# Designing a minibinder against a secreted Komagataeibacter protein

The exposed edge of a beta sheet poses a two-part chemical problem. Its backbone amides and carbonyls need well-aligned hydrogen-bond partners if they are to give up water, while the polar, greasy and charged side chains nearby each need a suitable neighbor. Here such a site belongs to a secreted protein from Komagataeibacter, and the binder is a 78-residue protein of helices and strands.

The target, which may be one domain of the full protein: MRLRLSAIMMTTGLLLAGCDNKPGVNLGGIGGTPNPYNYMKASGQCQVGTPVAAGKNTRTATMQVRSDDGYCAIETRVSAGHPYASFGVSPAPDHGKVFIYNYNDHTYVTYTANTAYSGEDKFRVVLIPGGSQPREYMDVTATVTAPVVSGAK

The starting binder: QNFYYILEKLAKKAYKKFKKVLKKLGGIKVKFRSDEYYFFYEFSNGMTLNINKKAVKSEEAMLEILDDLFDFMLEQVQ

Computed backbone of the complex, before any changes:
Amino acid sequence: MRLRLSAIMMTTGLLLAGCDNKPGVNLGGIGGTPNPYNYMKASGQCQVGTPVAAGKNTRTATMQVRSDDGYCAIETRVSAGHPYASFGVSPAPDHGKVFIYNYNDHTYVTYTANTAYSGEDKFRVVLIPGGSQPREYMDVTATVTAPVVSGAK
Amino acid sequence: QNFYYILEKLAKKAYKKFKKVLKKLGGIKVKFRSDEYYFFYEFSNGMTLNINKKAVKSEEAMLEILDDLFDFMLEQVQ
């Protein structure tokens, strides 16, 4: 058997850590599939408001995030209890990057602000349930705070 | 597995269709890439569209998702 790459070795370490976390906000369940994106660094500050209805198939959400090259994630799923089958970002944020992925039964909308940016950012995600269900949208406003020197070592 | 190979063939066919339509409209380009878990469509205007491979349970489901993504792309670029 050929040596699995470093990703397998990293996954082994994660399985033994006892903390199979969702990105930056909640403890994930033990025994789920390894998160293929667990190499992503969580922001030292990530506060996410509960998304609220803002029209047909549209929700708004807010987050407070540090621009320390770490992500802040919004956890969501289809009301029927499964993750979205497809998703997209349009318009993209002006001062960060969005990456969306599924883990276990949820979809995670992650935002990482540009290094040391301070201010506001905005983006919209499209979330596609599949199964002939209508598209959903989430409009996100991020309040970004630059990192402080004492925590950056 | 033959199933994920079929999904990739469909995703690449959609990529060619996206590219052809965007060329006719002008101004926006699209790139395709894939990793173990997702197909990615990345547009020069910053838009991104992704498909979770494991969330797709049939060829029919894939075709429905691709049609919806095509319609969404057209809405964003027109």

All structures and binding outcomes below are computed, and none has been checked by experiment. Each mutant is made from, and compared with, the best design so far, called the template. Edited residues always belong to the binder.

Mutant 1. Leu69 to Phe gives, by the model's reckoning, a much weaker binder than the template. Leu69, in the second helix, rests against target Ile128. The phenyl ring keeps that contact and also reaches target Ser86, but the backbone of binder Asn50 loses its hydrogen bond to that serine. The larger side chain probably crowds the neighboring strands, and the edit is dropped.

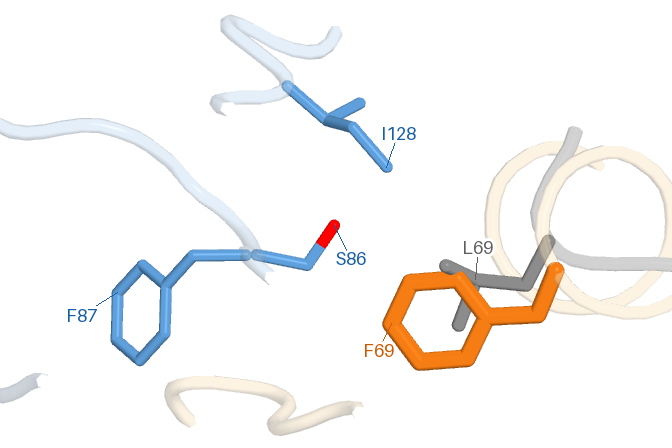
Leu69 to Phe, with the old side chain in gray, the new one in orange, and target Ser86, Phe87 and Ile128 in blue. Dashes in these pictures mark polar contacts in a single prediction; only those that persist from model to model count as bonds in the text.

Mutant 2. The takeaway for Tyr37 to Asn with Phe40 to Tyr is that predicted binding improves. Both sit in the second strand, where binder Tyr37 touches target Pro36 and binder Phe40 touches target Phe99. Neither replacement keeps a steady target contact, and the binder shifts its position. The contacts do not explain the gain, and neither edit can be credited alone. This mutant becomes the template.

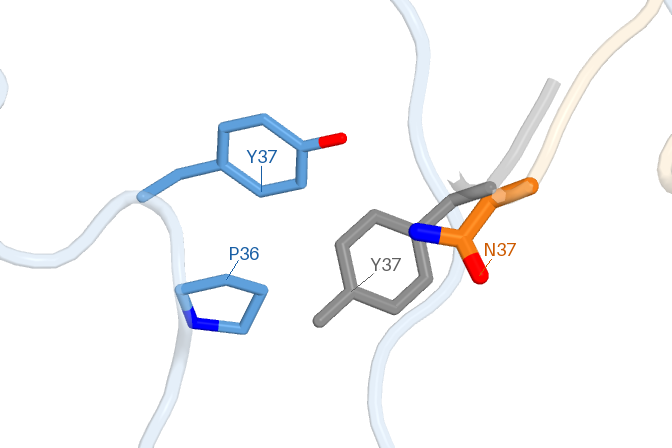
Binder Tyr37 to Asn, beside the target's Pro36 and Tyr37.

Mutant 3. Ala55 to Gln is flagged for a possible large loss of predicted affinity. This loop alanine lies against target Ala85, and glutamine extends the contact to target Pro83. Touching more surface need not help, since a long polar side chain may pay for lost mobility or for crowding its neighbors. The template keeps alanine.

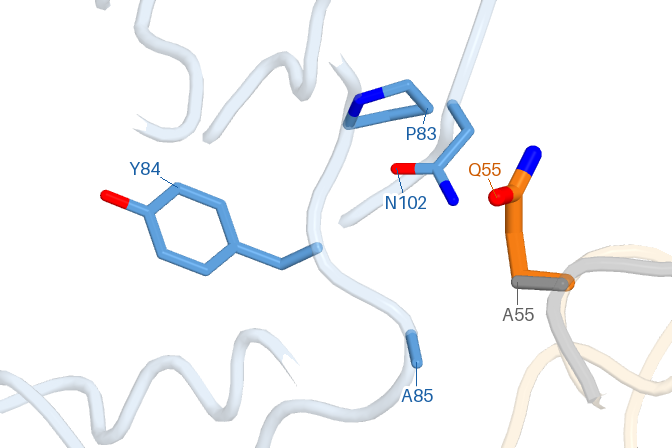
Ala55 to Gln, with target Pro83, Tyr84, Ala85 and Asn102.

Mutant 4. The Ile65 to Val mutant, set against the template, is predicted to bind far more weakly. From the second helix, Ile65 only grazes target Ala85, Ser86 and Ile128. Valine, one carbon smaller, no longer reaches Ile128. The penalty is large for so light a contact, which suggests that isoleucine may also support the binder's own packing. Ile65 stays.

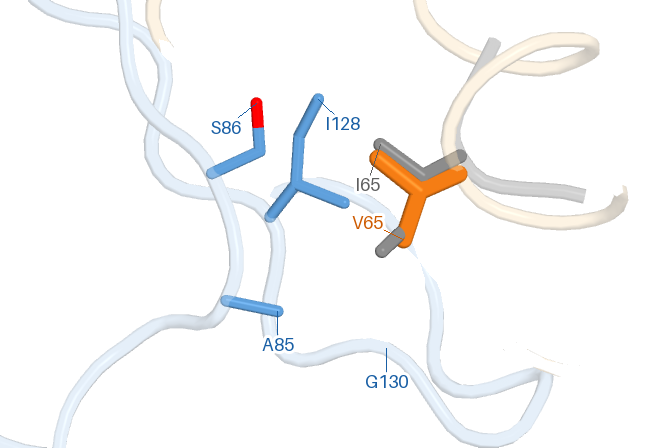
Ile65 to Val, with target Ala85, Ser86, Ile128 and Gly130.

Mutant 5. Glu75 to Pro may, on the model's estimate, render the binder far less potent than the template. Glu75, in the second helix, forms a salt bridge with target Arg135, whereas proline makes no lasting target contact. Binder Asp71 picks up a bridge to the arginine without rescuing the mutant. Proline lacks the amide hydrogen that helices rely on, so distortion may add to the cost. The edit is discarded.

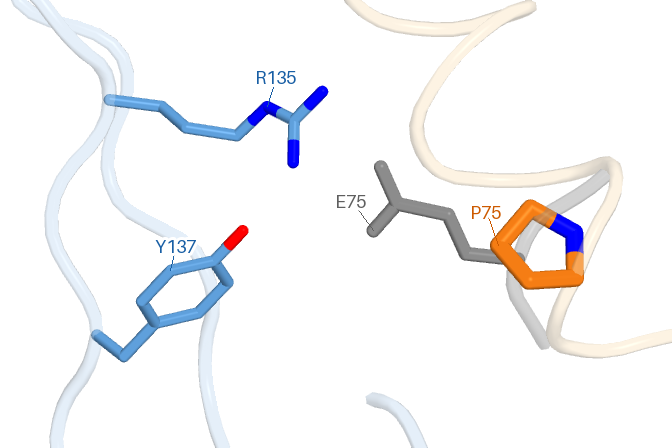
Glu75 to Pro, with target Arg135 and Tyr137.

Mutant 6. For Phe72 to Tyr with Gln76 to Leu, the computed verdict is strongly detrimental. In the template's second helix, Phe72 nestles among target Ser90, Val126, Arg135 and Tyr137, while Gln76 hydrogen-bonds to that serine. The mutant cannot be placed reliably on the target, so its contacts are unknown. Burying a new hydroxyl and removing a hydrogen-bonding amide are both plausible costs. Neither edit is kept.

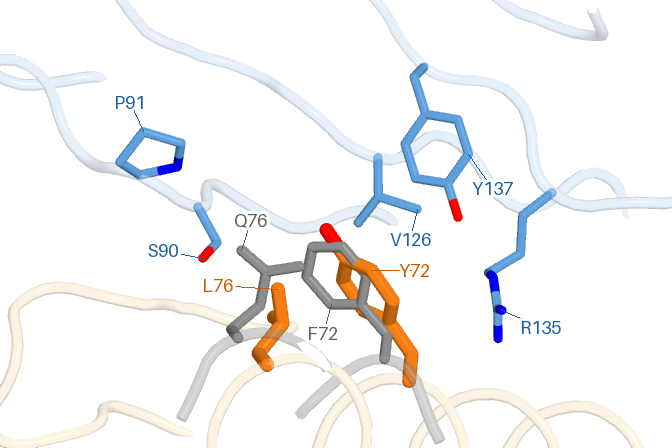
Phe72 to Tyr and Gln76 to Leu, with target Ser90, Pro91, Val126, Arg135 and Tyr137.

Mutant 7. Asn50 to Phe, as the model reckons it, binds more weakly than the template. Asn50 lies in the third strand, where its backbone hydrogen-bonds to target Ser86 and Phe87, and it also leans on Phe87. The new ring preserves all this and adds contacts with target Phe99 and Ile100. No lost contact explains the decline, though bulk may fit poorly beside the paired strands. Asn50 stays.

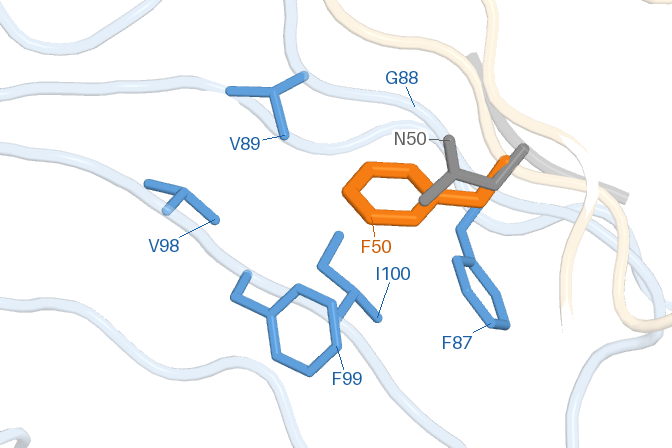
Asn50 to Phe, with target residues including Phe87, Val89, Phe99 and Ile100.

Mutant 8. The takeaway for Gln76 to Arg is that modeled binding deteriorates sharply. Like glutamine, arginine touches target Ser90 and hydrogen-bonds to it, so the contacts leave the loss unexplained. One possibility is that positive charge is unwelcome on a helix that also engages target Arg135. The template retains glutamine.

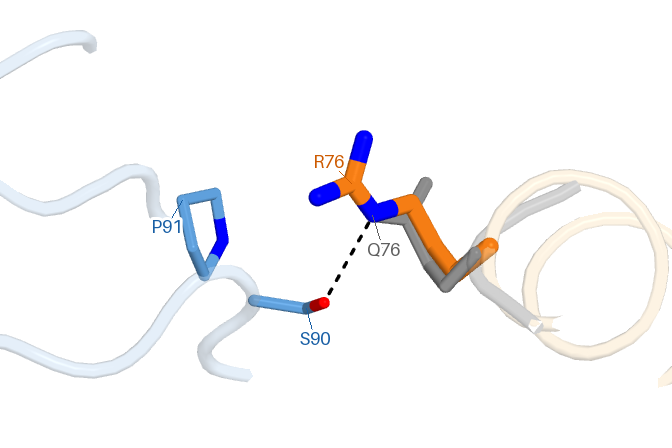
Gln76 to Arg, with target Ser90 and Pro91.

Mutant 9. Tyr38 to Leu with Met47 to Tyr is flagged as possibly making no difference to predicted affinity. In the second strand, Leu38 keeps the contact with target Phe87, trades target Tyr101 for Phe99, and loses the hydrogen bond to the backbone of target Asn102. In the third strand, Tyr47 keeps target Ser90 and adds Pro91. The binder shifts, bringing its Asn52 against target Phe87 and Asn102 and loosening its Gln76 packing against target Ser90. Gains and losses may cancel, and the template is unchanged.

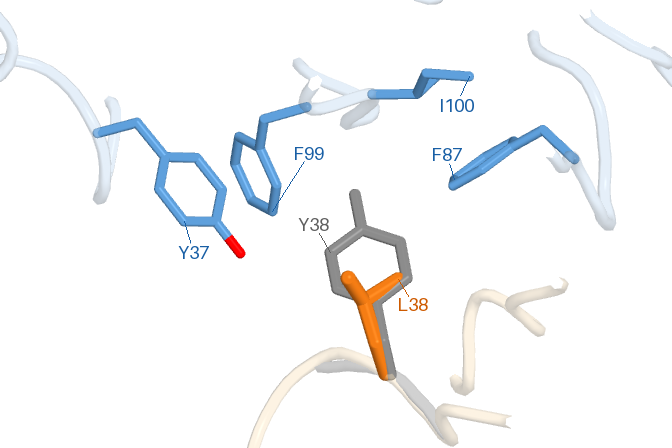
Tyr38 to Leu, with the old binder laid onto the new pose, beside target Tyr37, Phe87, Phe99 and Ile100.

Mutant 10. Set against the template, Asp68 to Leu is expected to be a far weaker binder. Asp68, in the second helix, touches target Ile128 and Arg135 and forms a salt bridge with the latter. Leucine keeps only the Ile128 contact. Hydrophobic surface apparently cannot replace the charge pairing, so aspartate stays.

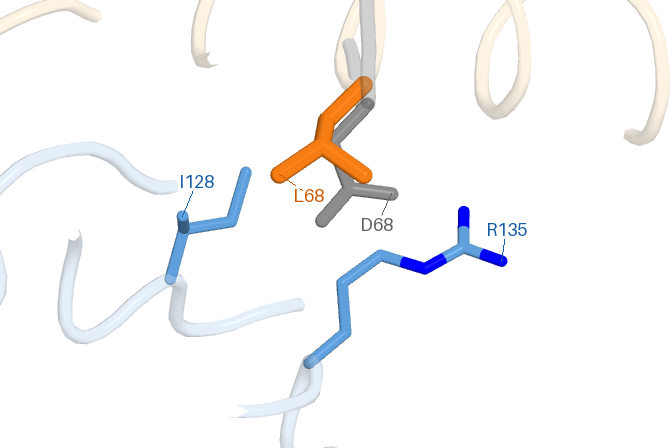
Asp68 to Leu, with target Ile128 and Arg135.

Mutant 11. Asn52 to Ala may make the binder more potent than the template, according to the prediction. Both residues form the same backbone hydrogen bond from the third strand to target Ala85, so no new contact accounts for the gain. Perhaps the small methyl group fits more easily, or avoids stripping water from an amide that gets little in return. This mutant becomes the template.

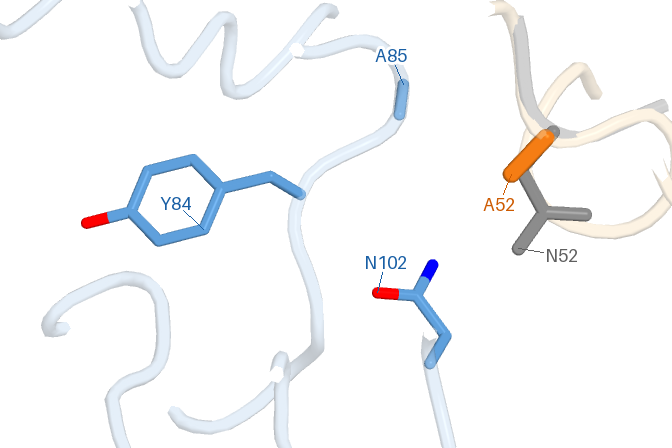
Asn52 to Ala, with target Tyr84, Ala85 and Asn102.

Mutant 12. Glu36 to Asp with Ala55 to Gln is judged inconsequential for computed binding. Neither acid at loop position 36 holds a steady target contact, and Gln55 again touches target Pro83 as well as Ala85. The heavy penalty of mutant 3 is absent, but this pair alone cannot tell us whether binder Asp36 or Ala52 is responsible. Neither edit is adopted.

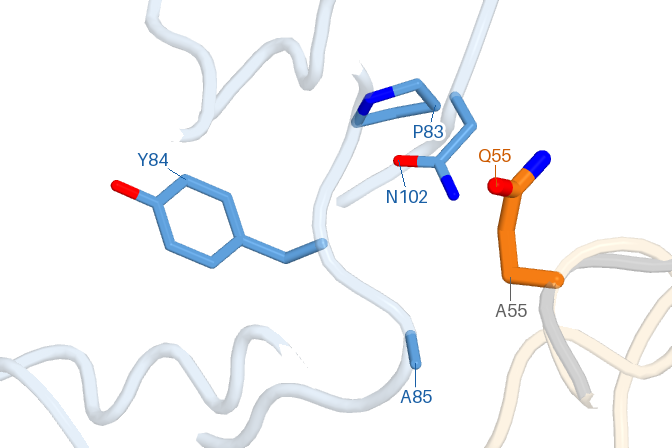
Ala55 to Gln, near target Pro83, Tyr84, Ala85 and Asn102.

Mutant 13. By the model's reckoning, Phe18 to Met is about as good a binder as the template. This position in the first helix has no steady target contact before or after the edit, and one sizable hydrophobic residue seems able to stand in for another. The template keeps Phe18.

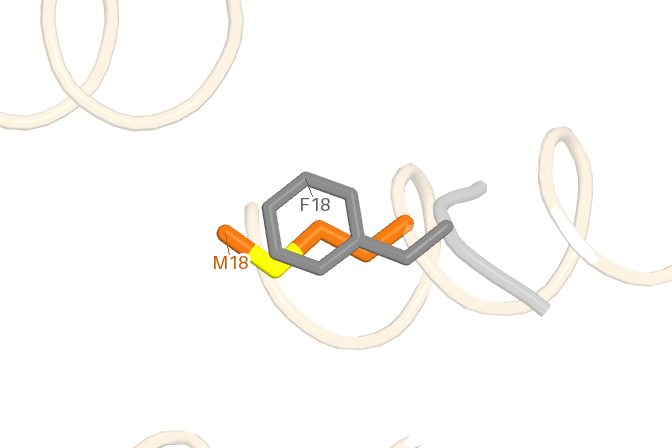
Phe18 to Met, with no target residue near enough to draw.

Mutant 14. The takeaway for Lys13 to Glu with Glu36 to Asp is that predicted binding holds steady. Neither position 13, in the first helix, nor loop position 36 engages the target consistently in either design, although the binder shifts. The charge reversal is probably tolerated because it lies outside the interface. The template stands.

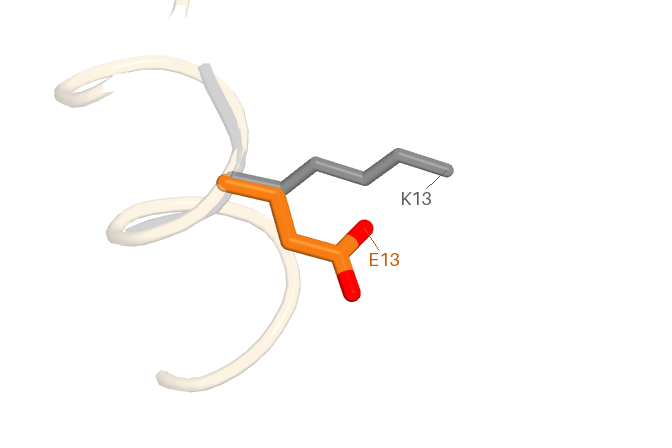
Lys13 to Glu, with no target residue within drawing range.

Mutant 15. Ala55 to Gln, made alone, is flagged as possibly neutral for predicted affinity. Glutamine once more adds target Pro83 to the Ala85 contact. The template now differs from that of mutant 3 only at binder position 52, so the same edit is costly with Asn52 and tolerated with Ala52. The smaller residue may leave glutamine more room. With nothing gained, Ala55 stays.

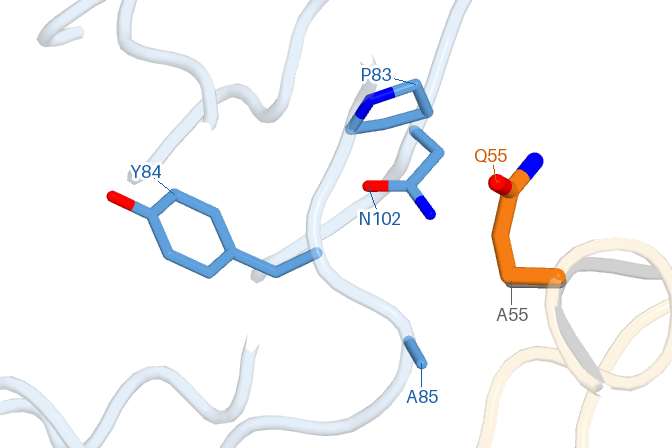
Ala55 to Gln, alongside target Pro83, Tyr84, Ala85 and Asn102.

Mutant 16. Glu64 to Asp with Leu69 to His, set against the template, is modeled as a much weaker binder. In the second helix, the shorter acid loses the hydrogen bond to target Ser132, while histidine exchanges packing against target Ile128 for a hydrogen bond to target Ser86. Binder Phe72 also loses touch with target Tyr137. Either reduced reach or lost hydrophobic packing could be responsible, and both edits are dropped.

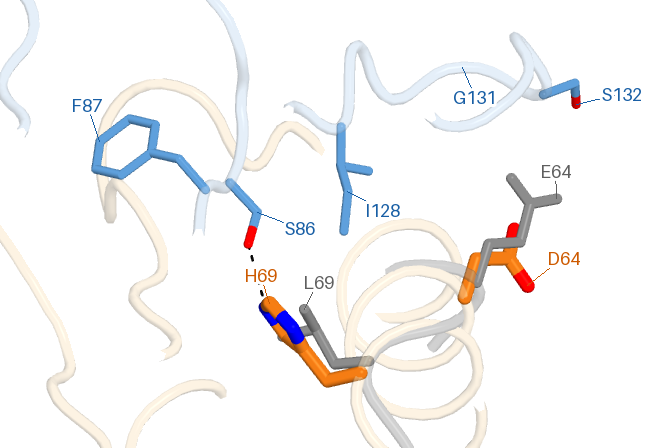
Leu69 to His and Glu64 to Asp, with target Ser86, Phe87, Ile128, Gly131 and Ser132.

Mutant 17. Asn50 to Arg may leave the binder far less potent than the template, the model suggests. The backbone hydrogen bonds and the contact with target Phe87 survive. Arginine also reaches target Phe99 and hydrogen-bonds to the backbone of target Ile100, and the binder shifts. As with phenylalanine, a larger residue touches more and fares worse, hinting at limited room, perhaps compounded here by partly burying a charge. Asn50 is retained.

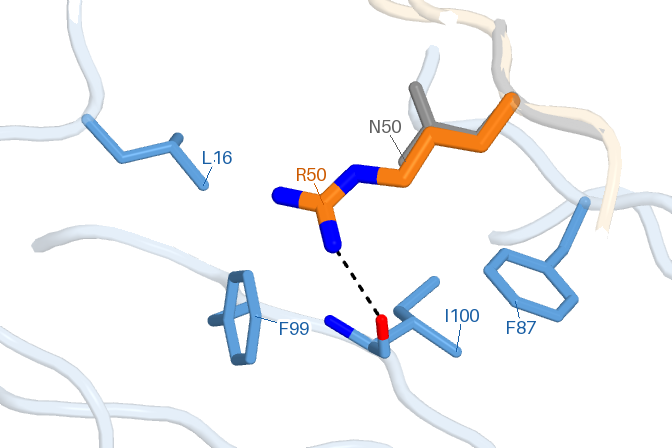
Asn50 to Arg, with the old binder laid onto the new pose, beside target Leu16, Phe87, Phe99 and Ile100.

Mutant 18. For Leu25 to Ile, the computed verdict is inconsequential. Neither isomer at this position in the first helix makes a steady target contact, and their size and hydrophobicity are similar. The template keeps leucine.

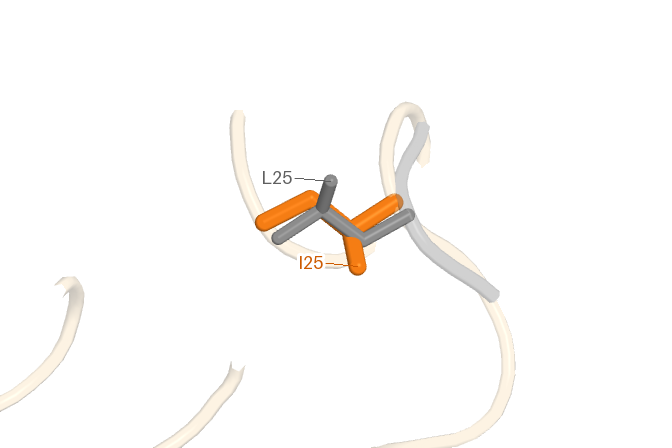
Leu25 to Ile, with no target residue close enough to show.

The best design overall is mutant 11, which carries Tyr37 to Asn, Phe40 to Tyr and Asn52 to Ala. It is predicted to bind far better than the starting design, and its interface is modeled with confidence.

Its sequence: QNFYYILEKLAKKAYKKFKKVLKKLGGIKVKFRSDENYFYYEFSNGMTLNIAKKAVKSEEAMLEILDDLFDFMLEQVQ

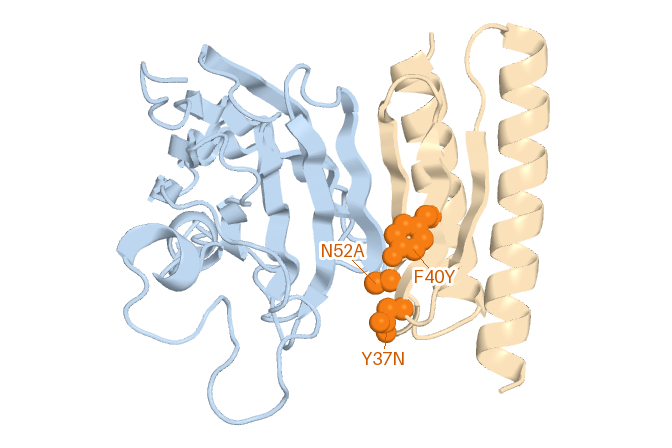
The final complex, with the target in pale blue, the binder in pale orange, and side chains that differ from the start as orange spheres.

The predictions favor a binder that pairs a strand with the target's sheet. The backbones of binder Thr48, Asn50 and Ala52 bond to those of target Val89, Phe87 and Ala85, respectively. Modest side chains suit this stretch: asparagine over phenylalanine or arginine at 50, and alanine over asparagine at 52. Alanine is also the safer choice at loop position 55. Binder Tyr38 covers target Phe87 and Tyr101, and binder Met47 meets target Ser90, though replacing them together with leucine and tyrosine is tolerated.

Along the second helix, the predictions favor acids at 68 and 75 for target Arg135, leucine at 69 against target Ile128, isoleucine at 65, and phenylalanine at 72 against target Val126 and Tyr137. Binder Glu64 and Gln76 supply hydrogen bonds to target Ser132 and Ser90. The changes to avoid, on this modeled evidence, are removing either acid that pairs with the arginine, putting proline at 75, shrinking 65, placing a ring at 69, introducing arginine at 76, and enlarging a side chain merely to touch more of the target.